How does a small protein grip a surface where exposed aromatic and aliphatic side chains lie among charged ones? Covering the greasy patches can pay, but it risks stripping water from the charges next door. That is the problem on this mostly helical face of the ENTH domain of At2g25430, a putative clathrin assembly protein from Arabidopsis thaliana.

Here is the target: VASNMAPDLEVAIVKATSHDDDPASEKYIREILNLTSLSRGYILACVTSVSRRLSKTRDWVVALKALMLVHRLLNEGDPIFQEEILYSTRRGTRMLNMSDFRDEAHSSSWDHSAFVRTYAGYLDQRLELALFERKSG

And here is our starting minibinder, 63 residues long: MTYREELIIFVRTELALIEEALRILIRSHAASGSEQEKESLRQAYAMFEDDYAAEKRRLDAVT

Folding the sequences together gives this model.
């Protein structure tokens, strides 16, 4: 049911984050933003799909593209993305917790793995700051 | 120092580290990286440069 609800969304996420596709697939990012603006169901499906990509990938290019997508969703997407991504990180699938990420697709990739971990940490902390400021009064 | 101030300092530090890391990765791939890897890094740098400038202005305005 959920998979049939969002087939275009899933394809766009795969295309936007695939190692073998155009790195700057702006059209797929715009499609994701458009679809997720239509309902909370699309937002939840998007967070689930991107979280799965981040947790399963052993390829720094895929991880980088997925983090860039998360970055765009947080900056340009529905405000609900902030709460859903923080929740997924803290209580769910550890979405932005990539402290154990390691590239296994390339022979000389330790600097890339460290960069991926740093970027994920940055997004996590920026998100925490943004939500802390909304709650602090 | 408040928790908010600690978060702001951390985020500003991470922005600077991310920019420097991207410059290093781009340089290290100039001679030996695949064209797809080089293009991915260049596009990441361009996207981050604009977003990092905006985030830095927001964070500086808060501090």

Every complex we discuss is a model, and every binding outcome is predicted from it rather than measured. Each candidate is built on, and compared with, the best design so far, which I call the template.

## Candidate 1: D51Q

We begin on the binder's second helix, where Asp51 rests against the target's His71. D51Q is predicted to impair binding. The glutamine hydrogen-bonds to target His71 and Asn75, yet several contacts elsewhere lapse. Perhaps the negative charge matters, with the target's Arg126 nearby. We keep the aspartate.

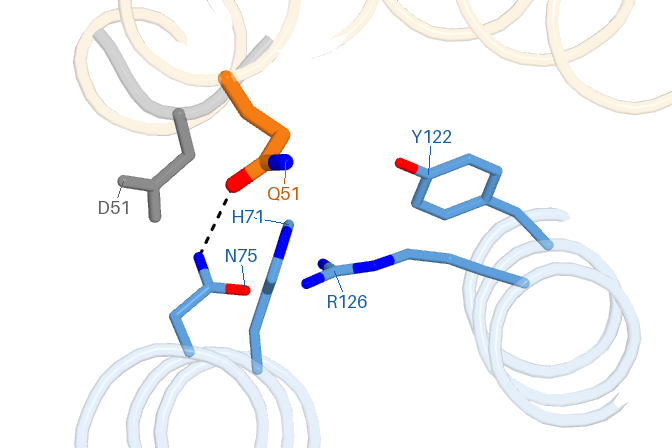
D51Q near target His71, Asn75, Tyr122 and Arg126, with the old side chain gray, the new one orange and target residues blue. These views use one predicted model apiece and draw its polar contacts as dashes; a bond that most other predictions lack is treated as absent in the text.

## Candidate 2: E37T/Q43G

On the same helix, Glu37 touches target Trp60 and hydrogen-bonds to His106, while binder Gln43 meets target Pro23 and bonds to the Ala24 backbone. With E37T/Q43G, the modelled interface deteriorates. Both hydrogen bonds vanish, and glycine may also loosen the helix, though we cannot divide the blame.

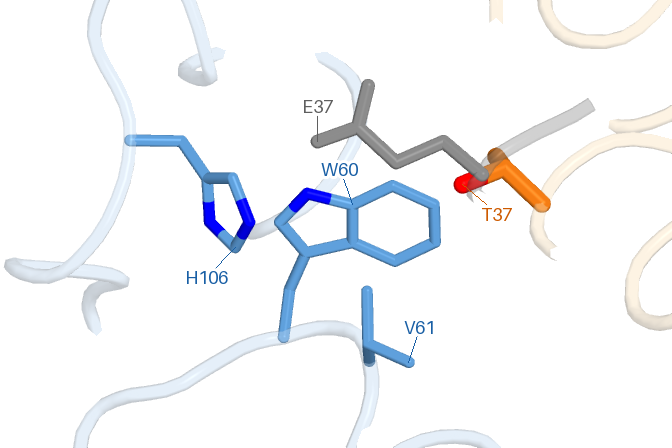
E37T with target Trp60, Val61 and His106.

## Candidate 3: L15W

L15W enlarges a first-helix residue that leans on the target's Tyr122. The prediction hardly moves. Tryptophan finds only the same partner, so its extra surface apparently buys little, and leucine stays.

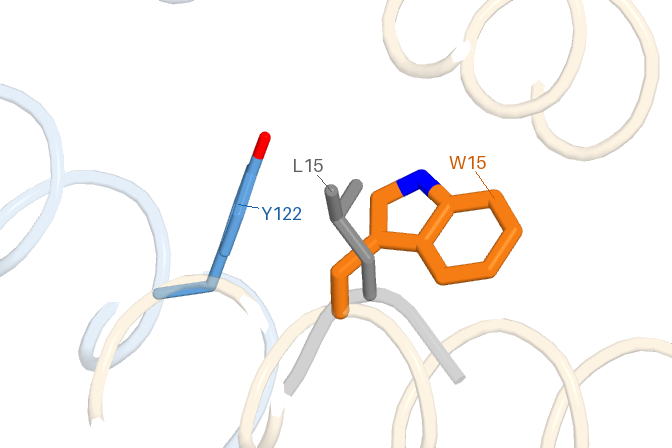
L15W beside target Tyr122.

## Candidate 4: L25T/Q43W

Binder Leu25 lies against target Asp111, His112 and Phe115, and binder Gln43 against target Pro23 and Ala24. L25T/Q43W comes out behind in the prediction. The model cannot place this binder reliably, so there are no new contacts to explain the result.

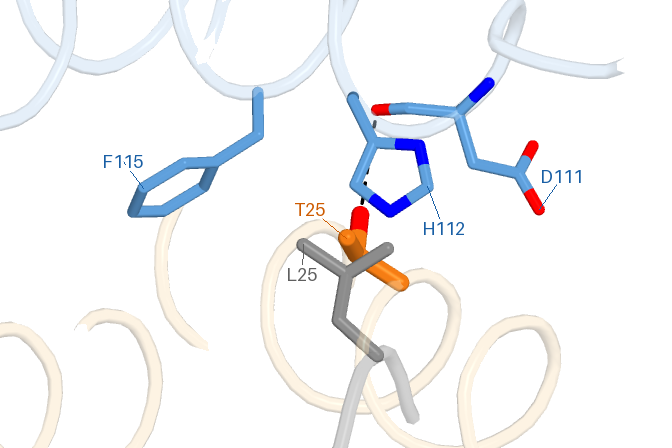
L25T with target Asp111, His112 and Phe115.

## Candidate 5: H29Y

Late in the first helix, His29 hydrogen-bonds to the target's His112. H29Y leaves predicted binding about level. Tyrosine keeps that bond and reaches target Trp60, but binder Glu55 loses its salt bridge to target Arg126, possibly cancelling any gain. The template stands.

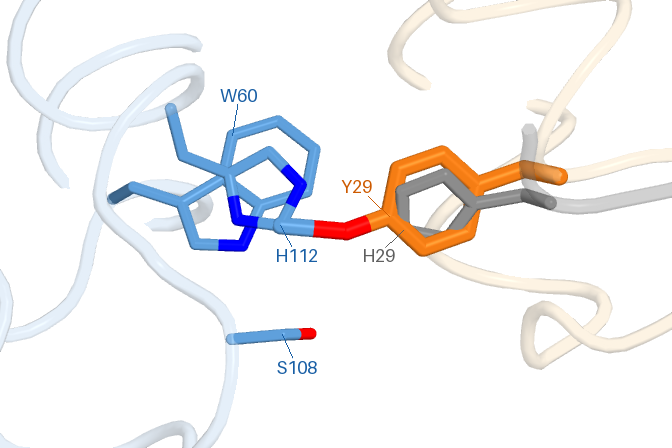
H29Y among target Trp60, Ser108 and His112.

## Candidate 6: R4H/L7V

At that helix's other end, Arg4 touches target Phe132 and pairs with Glu133, while binder Leu7 covers target Glu128 and Leu129. R4H/L7V draws even in the prediction and is not kept. His4 has no lasting partner, and Val7 retains only Leu129, which suggests the salt bridge is dispensable.

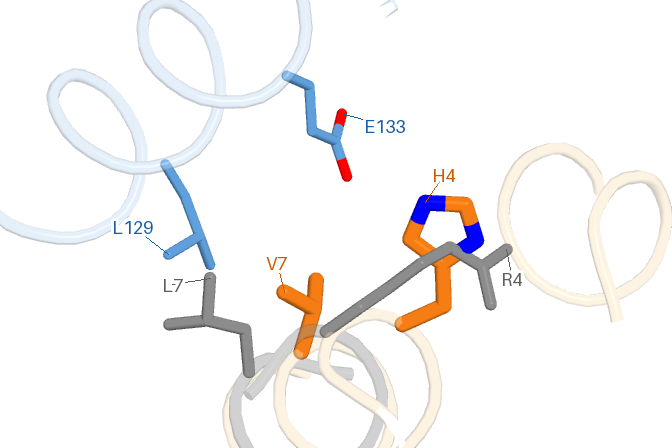
R4H/L7V near target Leu129 and Glu133, with the old binder laid onto the new pose.

## Candidate 7: E6R/I24L

Neither Glu6 nor Ile24, both on the first helix, makes steady contact with the target. E6R/I24L is predicted to boost binding greatly, and becomes the template. Arg6 lies against target Phe132, while Leu24 still has no regular partner. Binder Tyr3 gains target Leu129 and Glu133, and binder Phe10 gains target Tyr122. Swapping a negative charge for a positive one plausibly suits a target helix bearing Glu128 and Glu133, but the mutations arrive together, so the credit belongs to the pair.

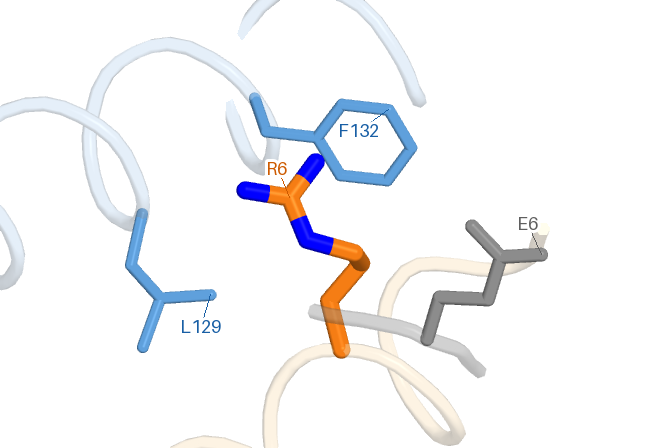
E6R near target Leu129 and Phe132, with the old binder superimposed on the new pose.

## Candidate 8: R6K/F10Y

Binder Arg6 now touches target Phe132, and binder Phe10 nestles among target Tyr122, Gln125, Arg126 and Leu129. Under R6K/F10Y, the modelled interface deteriorates sharply. Lys6 holds no steady contact, and Tyr10 keeps only Gln125. Lysine lacks arginine's flat guanidinium group, and tyrosine's hydroxyl may be awkward to bury in this pose. Either could contribute, and we keep neither.

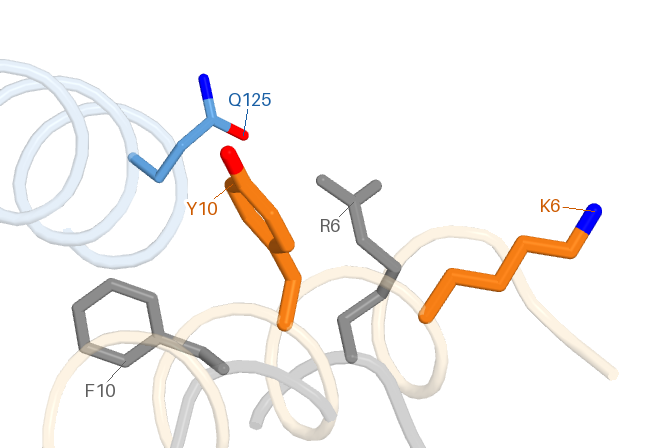
R6K/F10Y with target Gln125, the old binder overlaid on the new pose.

## Candidate 9: Y3I/E39L

The binder's Tyr3 contacts target Leu129, Phe132 and Glu133, whereas its Glu39, on the second helix, has no stable partner. Y3I/E39L makes no appreciable difference to predicted binding. Ile3 trades Leu129 for target Ser136, and Leu39 meets target Pro23. It looks like an even exchange, and the template is unchanged.

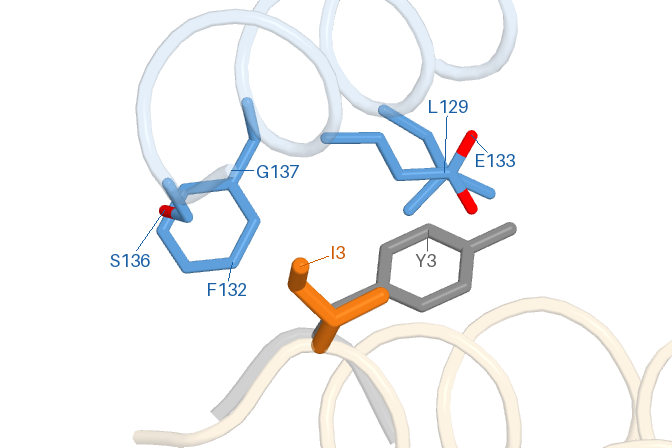
Y3I with target Leu129, Phe132, Glu133, Ser136 and Gly137.

## Candidate 10: E14L/E55I

Glu14, on the first helix, only grazes target Tyr122 and Gln125, and Glu55, on the second, now has no steady contact. With E14L/E55I the modelled interface improves, and we carry both forward. Leu14 settles against those same two residues, while Ile55 just brushes target Leu129. Leucine probably covers the tyrosine ring more comfortably than a carboxylate can, although neither mutation is tested alone.

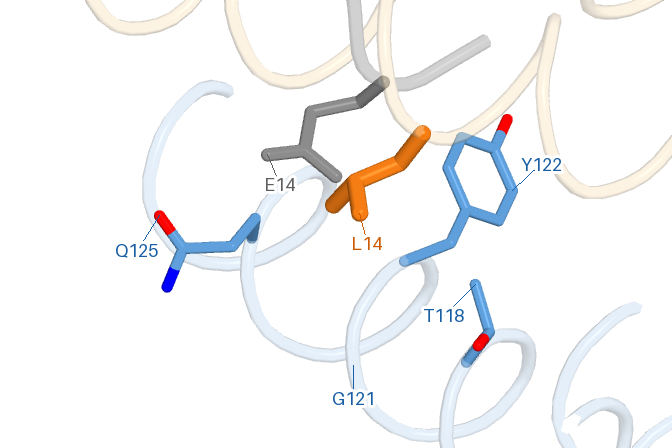
E14L facing target Thr118, Gly121, Tyr122 and Gln125.

## Candidate 11: Y3I

In this template, Tyr3 touches target Phe132 and hydrogen-bonds to Glu128. Y3I on its own is predicted to diminish binding, so tyrosine stays. Isoleucine keeps the Phe132 contact but cannot make the bond. That bond is absent from the template for candidate 9, which may be why the mutation is tolerated there, though E39L could also be compensating.

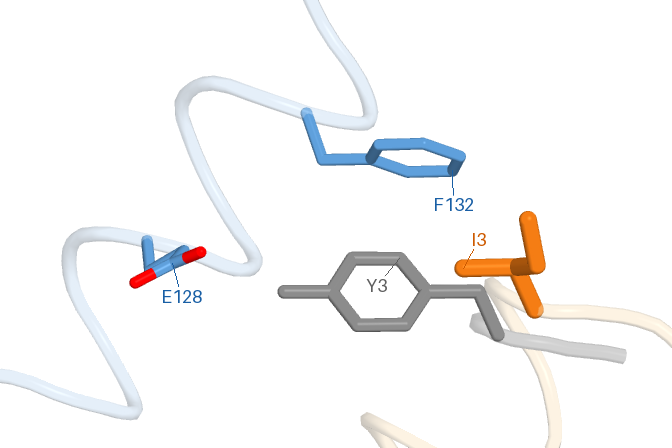
Y3I beside target Glu128 and Phe132.

## Candidate 12: V11F

Val11, on the first helix, sits against the target's Tyr122 and Gln125. V11F comes out ahead in the prediction and joins the template. The phenylalanine contacts target Leu129 instead, and the binder shifts its pose. Its Arg6 and Leu7 gain target Phe132, while its Tyr3 gives up the bond to target Glu128 and reaches Ser136. The benefit may come from this reseating as much as from the ring itself.

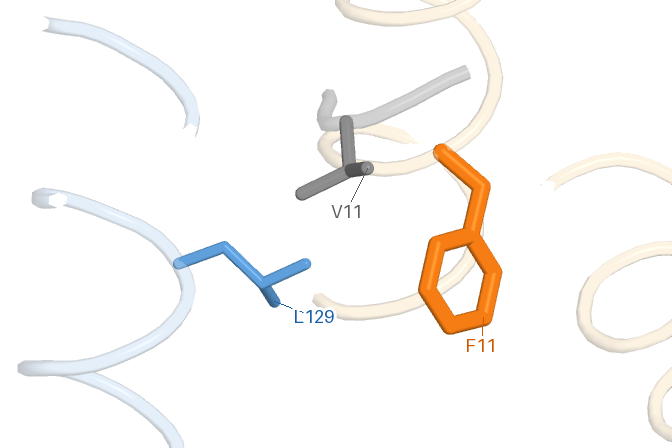
V11F at target Leu129, with the old binder laid onto the new pose.

## Candidate 13: F10Y/L24F

After the shift, binder Phe10 contacts target Glu128, Leu129 and Phe132, and binder Leu24 contacts target Ala114 and Phe115. The prediction for F10Y/L24F is essentially a tie, so we keep the template. Tyr10 retains all three partners and adds target Gln125, while Phe24 meets target Asp111, His112 and Phe115. Compared with candidate 8, the hydroxyl may have more room, and Arg6 is also still present.

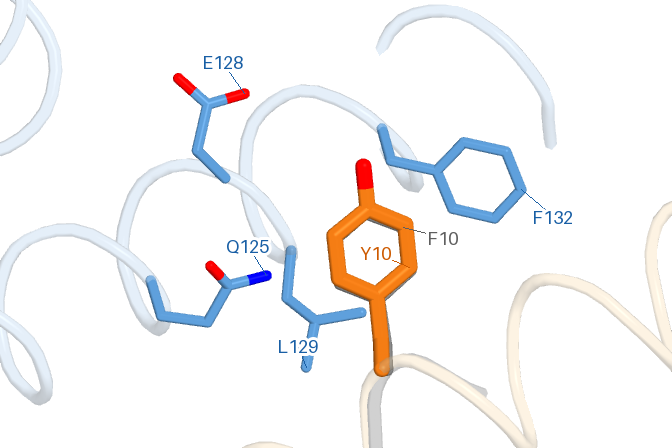
F10Y among target Gln125, Glu128, Leu129 and Phe132.

## Candidate 14: E20R

E20R reverses the charge of a first-helix residue touching the target's Thr118. Predicted binding holds steady, and glutamate stays. Arginine adds a hydrogen bond to that threonine, but such a bond may do little more than replace one to water.

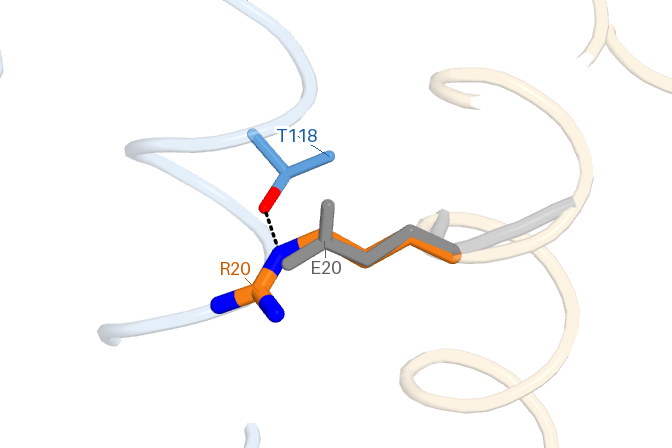
E20R next to target Thr118.

## Candidate 15: L41I

On the second helix, Leu41 spans target Trp60, Leu64 and Phe115. L41I is roughly neutral in the prediction and is not adopted. Isoleucine keeps only Trp60, and the contacts do not explain why that costs so little.

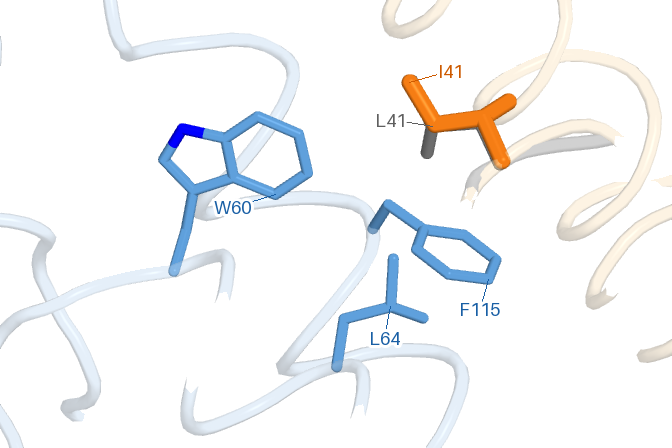
L41I with target Trp60, Leu64 and Phe115.

## What the predictions favor

The best design overall is candidate 12, which carries E6R/V11F/E14L/I24L/E55I. It comes out far ahead of the start in the prediction, with a confidently modelled interface.

Its sequence is: MTYRERLIIFFRTLLALIEEALRLLIRSHAASGSEQEKESLRQAYAMFEDDYAAIKRRLDAVT

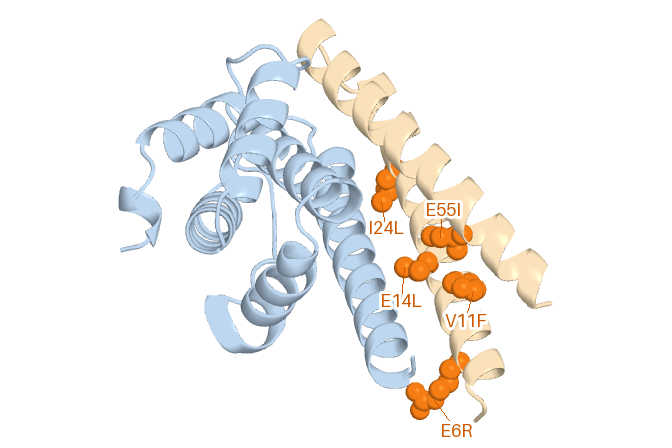
The whole final complex, with the target pale blue, the binder pale orange and side chains that differ from the start as orange spheres.

So what does this target want? The predictions favor a largely hydrophobic stripe along the binder's first helix. Tyr3, Arg6, Leu7 and Phe10 gather around target Phe132, and aromatic rings at binder positions 10 and 11 cover target Leu129. Aliphatic side chains at binder positions 14, 17 and 18 meet target Tyr122, and leucines at 24 and 25 meet target Phe115.

From the second helix, Leu41 and Phe48 add nonpolar cover, and polar residues find specific partners. Binder Asp51 hydrogen-bonds to target His71 and Tyr122 and pairs with Arg126, while binder Arg58 pairs with target Glu133.

The predictions argue against glutamine at binder position 51, and against isoleucine at 3 where the tyrosine makes a hydrogen bond. They also disfavor the pairs E37T/Q43G, L25T/Q43W and especially R6K/F10Y. Extra bulk at 15 or 29, or another hydrogen bond at 20, earns little. Finally, though the evidence comes from paired mutations, they favor keeping glutamate away from positions 6 and 14, where arginine and leucine can lie against the target's aromatic rings.